Substitutions in a minibinder against UCP020217

The target is UCP020217 from Desulfonema limicola.

Target sequence: MYREKKGNILGRHRNLAWKLAEEAAGLLKKLFCAQKVVVFGSLTSETNFTEWSDIDLAAWGLPLCDYYKAVAAVTGLSPDFEINLVVPGMCSESLLKKIMTQGIAI

Starting binder: MLSREEVFARYLSPRQRRNFEQFLDYLKEEEGIDDAEAERAKREAIEYFLPYYDRHAEARAQRLARKARARRRQ

All structures and all effects of sequence changes described here are computed, not measured.

Predicted affinity for the target after R15I+F23M: reduced. Both positions lie in the binder's second helix. In the parent sequence, R15 forms salt bridges with target D54 and D56, while F23 rests against target L64, Y67, Y68, V87 and M90. The variant cannot be placed reliably on the target and is dropped. Losing either the charge or the ring could be responsible.

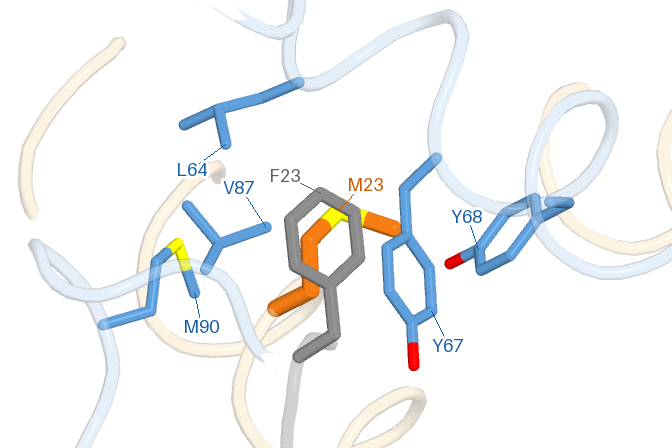
F23M beside target L64, Y67, Y68, V87 and M90, with the old side chain gray, the new one orange and target residues blue. In every panel, a dashed line is a polar contact in that particular model; the description keeps to bonds found in a majority of the models.

A59R, in the third helix, renders the binder neither more nor less potent in the prediction. Alanine touches target P79, and arginine keeps that contact without finding a partner for its charge. The parent sequence stays.

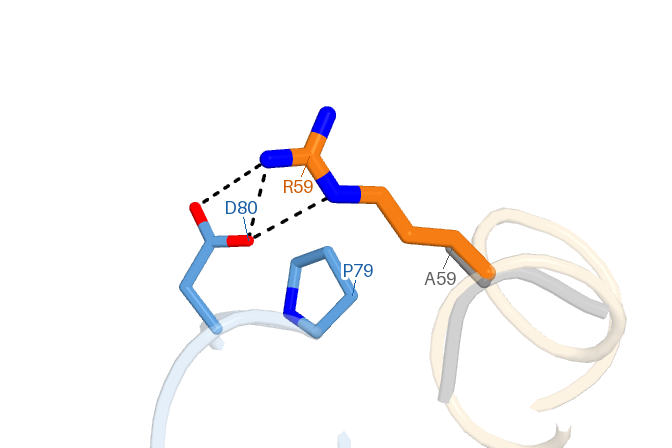
A59R with target P79 and D80.

Under F49K+L64Y, both in the third helix, the interface is expected to become neither stronger nor weaker. Binder F49 lies against target A72; lysine reaches both A72 and K69, suggesting that the ring is dispensable. Binder position 64 only grazes target E82 with either side chain. Binder Q22 and Y53 pick up contacts to no net benefit, and neither substitution is kept.

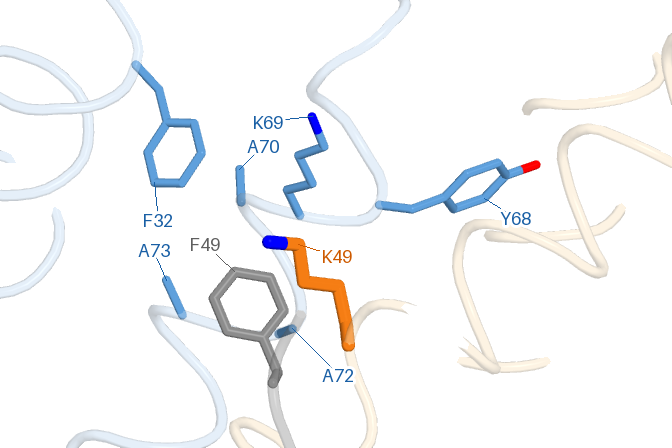
F49K near target Y68, K69 and A72.

In the modelled complex, the F23L variant binds less favorably than the parent sequence. Leucine retains target L64, Y67 and M90 but loses Y68 and V87, and binder N19, F20 and Y26 each give up a contact. A smaller aliphatic side chain seems unable to span this broad hydrophobic patch, so F23 stays.

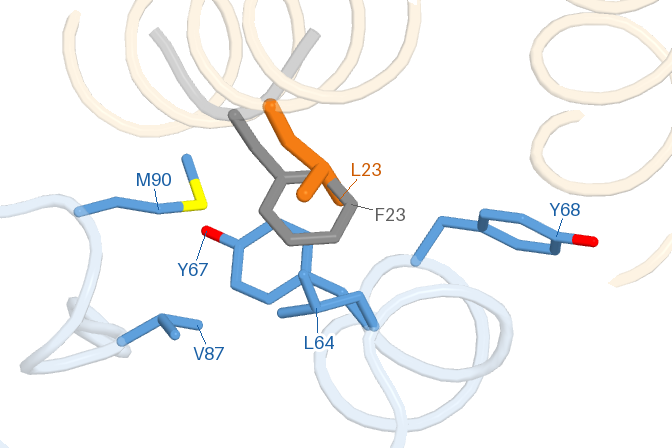
F23L with target L64, Y67, Y68, V87 and M90.

When F23I is introduced into the parent sequence, predicted binding declines. Of the target residues that phenylalanine covers, isoleucine reaches only Y67 and M90. Hydrophobicity alone appears insufficient without the ring's reach and flat face, and the substitution is discarded.

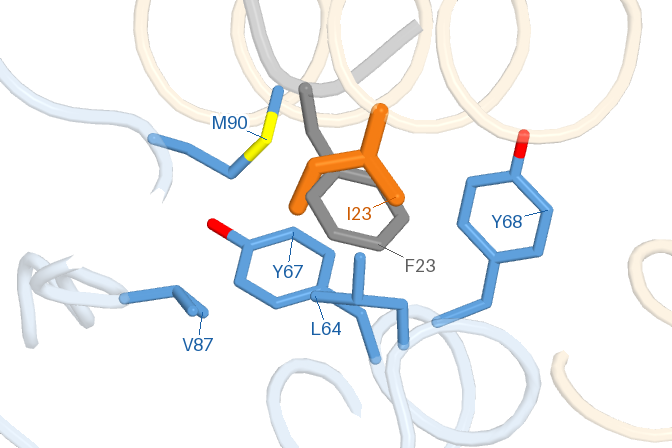
F23I with target L64, Y67, Y68, V87 and M90.

Introduce R15Y+F20Q and the model gives a decline in binding, with no dependable bound arrangement. Tyrosine lacks the charge that pairs binder R15 with target D54 and D56. Glutamine puts a polar amide where F20, also in the second helix, meets target Y67, Y68 and V71. Either could be costly, and both are dropped.

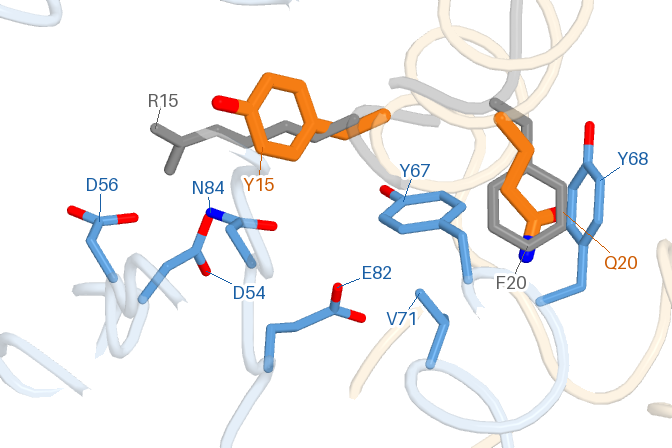
R15Y+F20Q with target D54, D56, Y67, Y68 and V71.

Computed affinity after F20L: unchanged. Leucine covers the same target Y67, Y68 and V71, and its backbone gains a hydrogen bond to Y68, although binder F23 and Y26 each lose a contact. Unlike position 23, this site seems content with an aliphatic side chain. The parent sequence is retained.

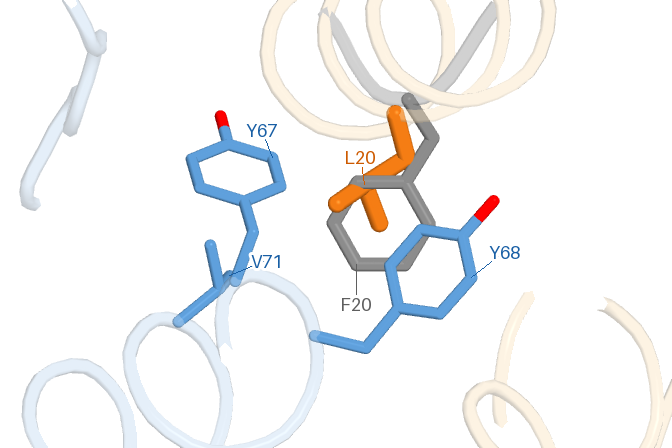
F20L with target Y67, Y68 and V71.

Y26W+H56F leaves the binder's predicted potency about where it was. In the second helix, tryptophan keeps the tyrosine's contacts with target L64, G89 and M90 and donates a hydrogen bond to the G89 backbone. In the third, phenylalanine adds target S78 to the histidine's G76 and P79. Binder F23 loses target Y68, possibly offsetting these gains, and the pair is not carried forward.

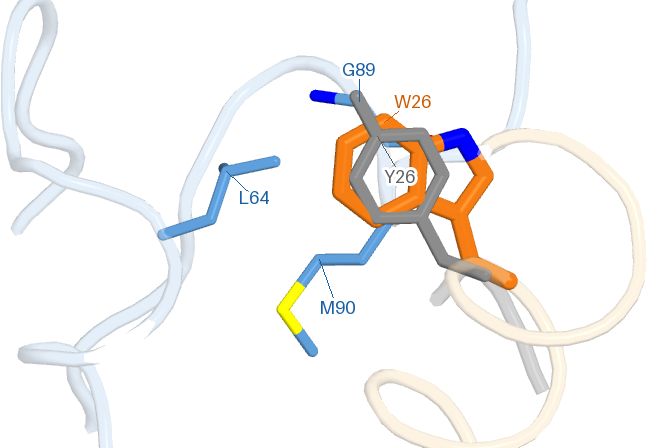
Y26W with target L64, G89 and M90.

Under R55N, the modelled interface becomes neither stronger nor weaker. This third-helix position makes no lasting contact with the target as arginine or asparagine, which probably explains the indifference. R55 stays.

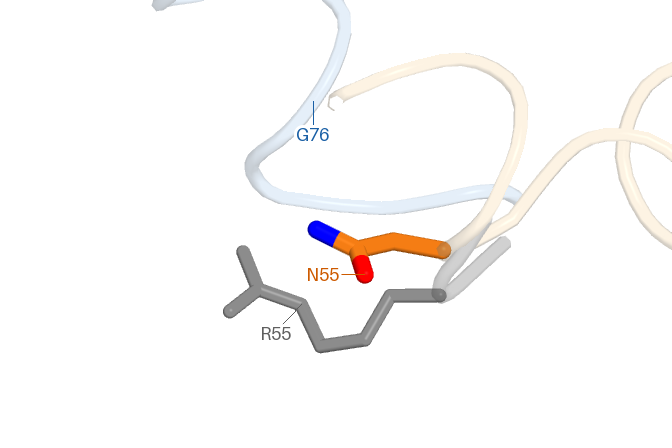
R55N with target G76.

The F49L+R63F variant is predicted to bind more favorably than the parent sequence, and takes its place. In the third helix, L49 preserves the contact with target A72. F63 gives up the arginine's hydrogen bond to the target D80 backbone but extends the packing from W52 and D80 to F81 and E82, plausibly because a flat ring fits this surface well. Elsewhere, the backbones of binder F20 and L24 gain hydrogen bonds to target Y68, and binder E44 pairs with target K69. Neither substitution can be credited alone.

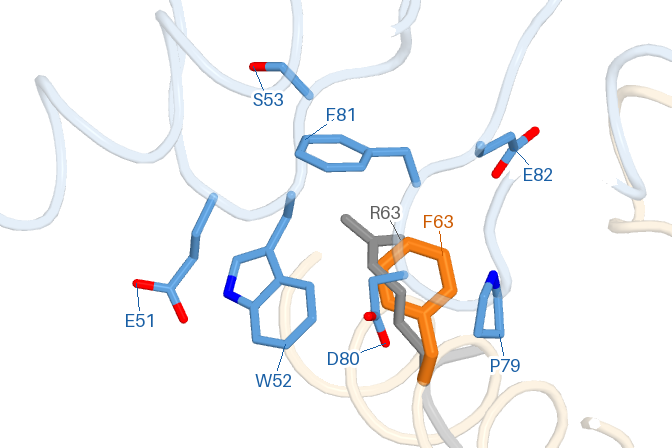
R63F with target W52, D80, F81 and E82.

When E44K is introduced into the new parent sequence, computed binding declines. The third-helix glutamate forms a salt bridge with target K69, whereas lysine brings a like charge and holds no stable contact. Binder H56 and A59 also lose target P79. Charge pairing appears to matter here, and E44 stays.

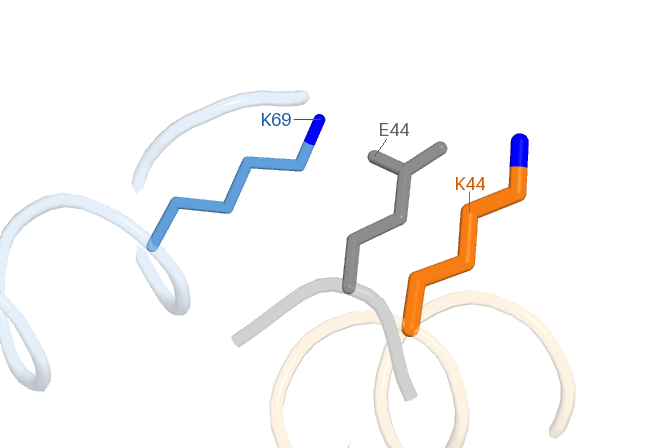
E44K with target K69.

Introduce N19F+L24M, both in the second helix, and the prediction shows no real shift in binding. Binder N19 hydrogen-bonds to target N84 and touches M90; phenylalanine exchanges these for V87. At binder position 24, packing against target Y68 replaces a backbone hydrogen bond to it. The trades may roughly cancel, and the parent sequence stands.

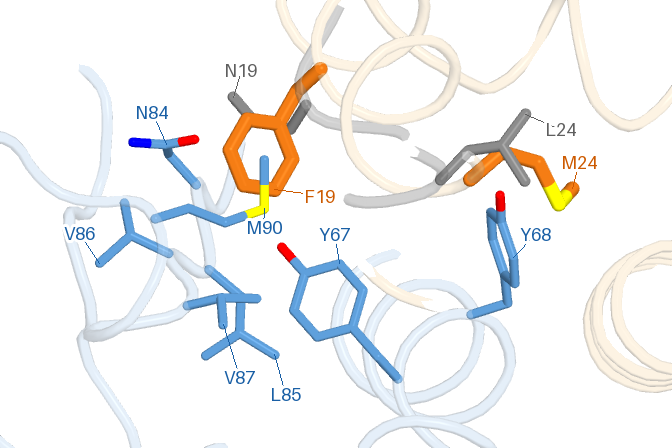
N19F+L24M with target Y68, N84, V87 and M90.

Predicted affinity after Q16M+E31D: greatly reduced. Binder Q16, in the second helix, hydrogen-bonds to target T75 and the I83 backbone, while methionine merely rests on V71. Shortening E31, at the far end of that helix, nearly removes its contact with target L64. The lost hydrogen bonds are the likelier cause, though the pairing prevents proof. Both substitutions are dropped.

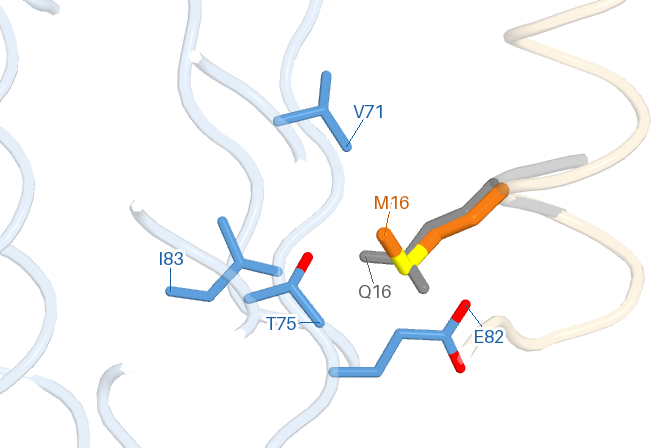
Q16M with target V71, T75 and I83.

F23Q renders the binder less potent in the model. Glutamine still touches target Y67, Y68 and M90 but loses the aliphatic L64 and V87. A flexible, polar side chain is probably a poor cover for this patch, and it is not kept.

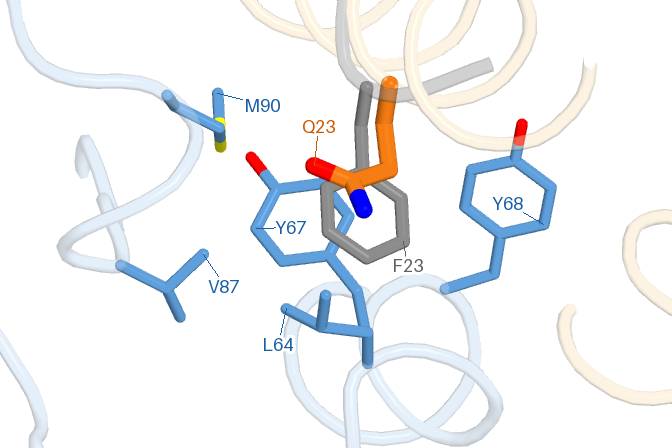
F23Q with target L64, Y67, Y68, V87 and M90.

Under F23Y, the interface is expected to become stronger. The ring remains against target Y67, Y68, V87 and M90, and packing on L64 gives way to a hydrogen bond with its backbone. Binder Q22 and I33 also gain contacts with target M90 and L64, respectively. Tyrosine seems to supply the needed ring together with a hydroxyl that finds a partner. This variant becomes the parent sequence.

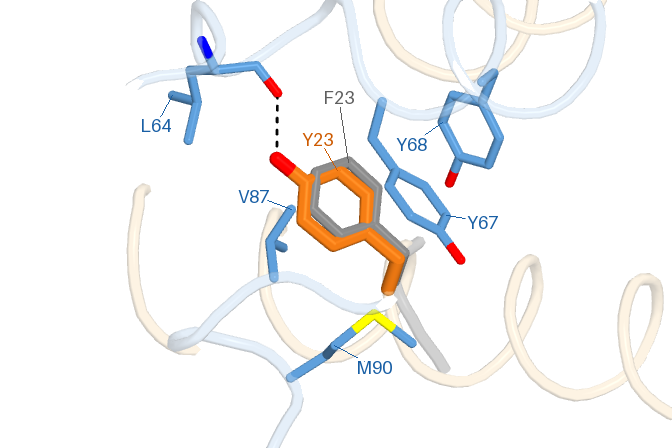
F23Y with target L64, Y67, Y68, V87 and M90.

In the computed complex, the A45G variant binds more favorably than the parent sequence and is carried forward. The third-helix alanine sits against target Y68, while glycine only brushes Y68, K69 and A72. The contacts do not explain the gain. Removing the methyl group might ease a tight fit, although glycine usually costs helix stability.

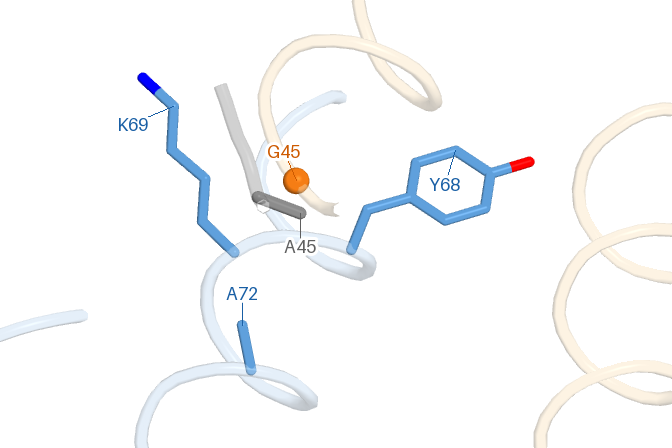
A45G with target Y68, K69 and A72.

When Q16N+F20L is introduced, predicted binding declines sharply. The shorter asparagine keeps the hydrogen bond to the target I83 backbone but loses the one to T75. L20 preserves the phenylalanine's contacts, though binder Y23 and L24 lose theirs with target Y68. F20L alone was neutral in an earlier parent sequence, so suspicion falls on Q16N; both variants that sever the hydrogen bond to T75 fare very poorly. The pair is discarded.

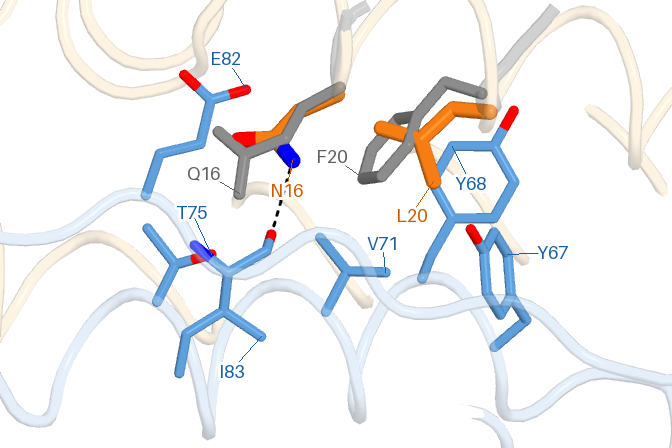
Q16N+F20L with target Y67, Y68, V71, T75 and I83.

Introduce E31R+A59R and the model gives an improvement in binding, so both are kept. Binder position 31 lies against target L64 before and after. R59 keeps target P79 and now forms a salt bridge with D80, while binder R60 gains a hydrogen bond to the P79 backbone. A59R alone made no such bridge and no difference earlier, so the benefit may depend on the intervening substitutions or come from E31R.

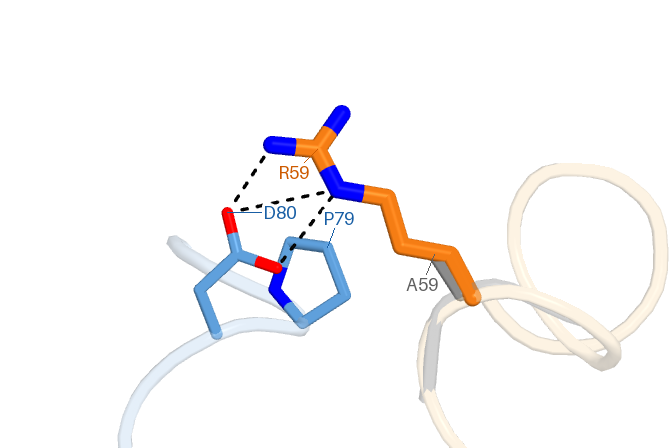
A59R with target P79 and D80.

The best design carries F23Y+E31R+A45G+F49L+A59R+R63F. It is predicted to bind far more favorably than the starting binder, with a confidently modelled interface.

Final binder: MLSREEVFARYLSPRQRRNFEQYLDYLKEERGIDDAEAERAKREGIEYLLPYYDRHAERRAQFLARKARARRRQ

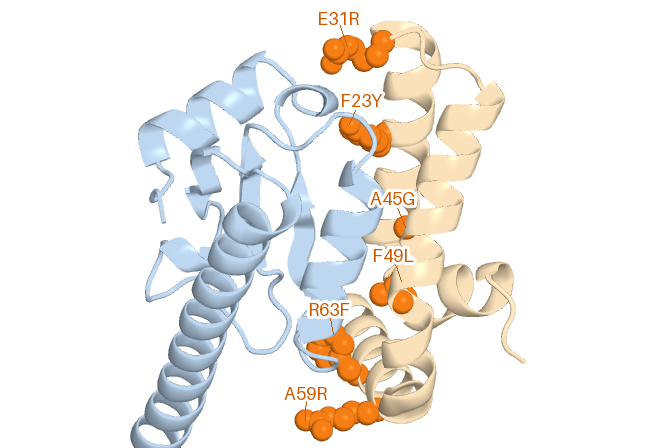
The final complex, with the target pale blue, the binder pale orange and side chains that differ from the start as orange spheres.

The predictions favor a second helix that covers the target's hydrophobic patch around L64, Y67, Y68, V71, V87 and M90. Binder position 23 calls for an aromatic ring, preferably tyrosine, while position 20 accepts phenylalanine or leucine. Beside them, the favored polar anchors are Q16, long enough to bridge target T75 and I83, and R15, facing target D54 and D56, although both were changed only alongside other positions.

Along the third helix, the predictions favor an acid at 44 opposite target K69 and glycine at 45. Leucine at 49 with phenylalanine at 63, the latter against target W52 and F81, is favored as a pair, as are arginines at 31 and 59. Binder K67 and R71 also meet target D54 but were never varied. The changes to avoid are aliphatic or amide side chains at 23, a positive charge at 44 and, more tentatively, shortening Q16, removing its amide or neutralizing R15.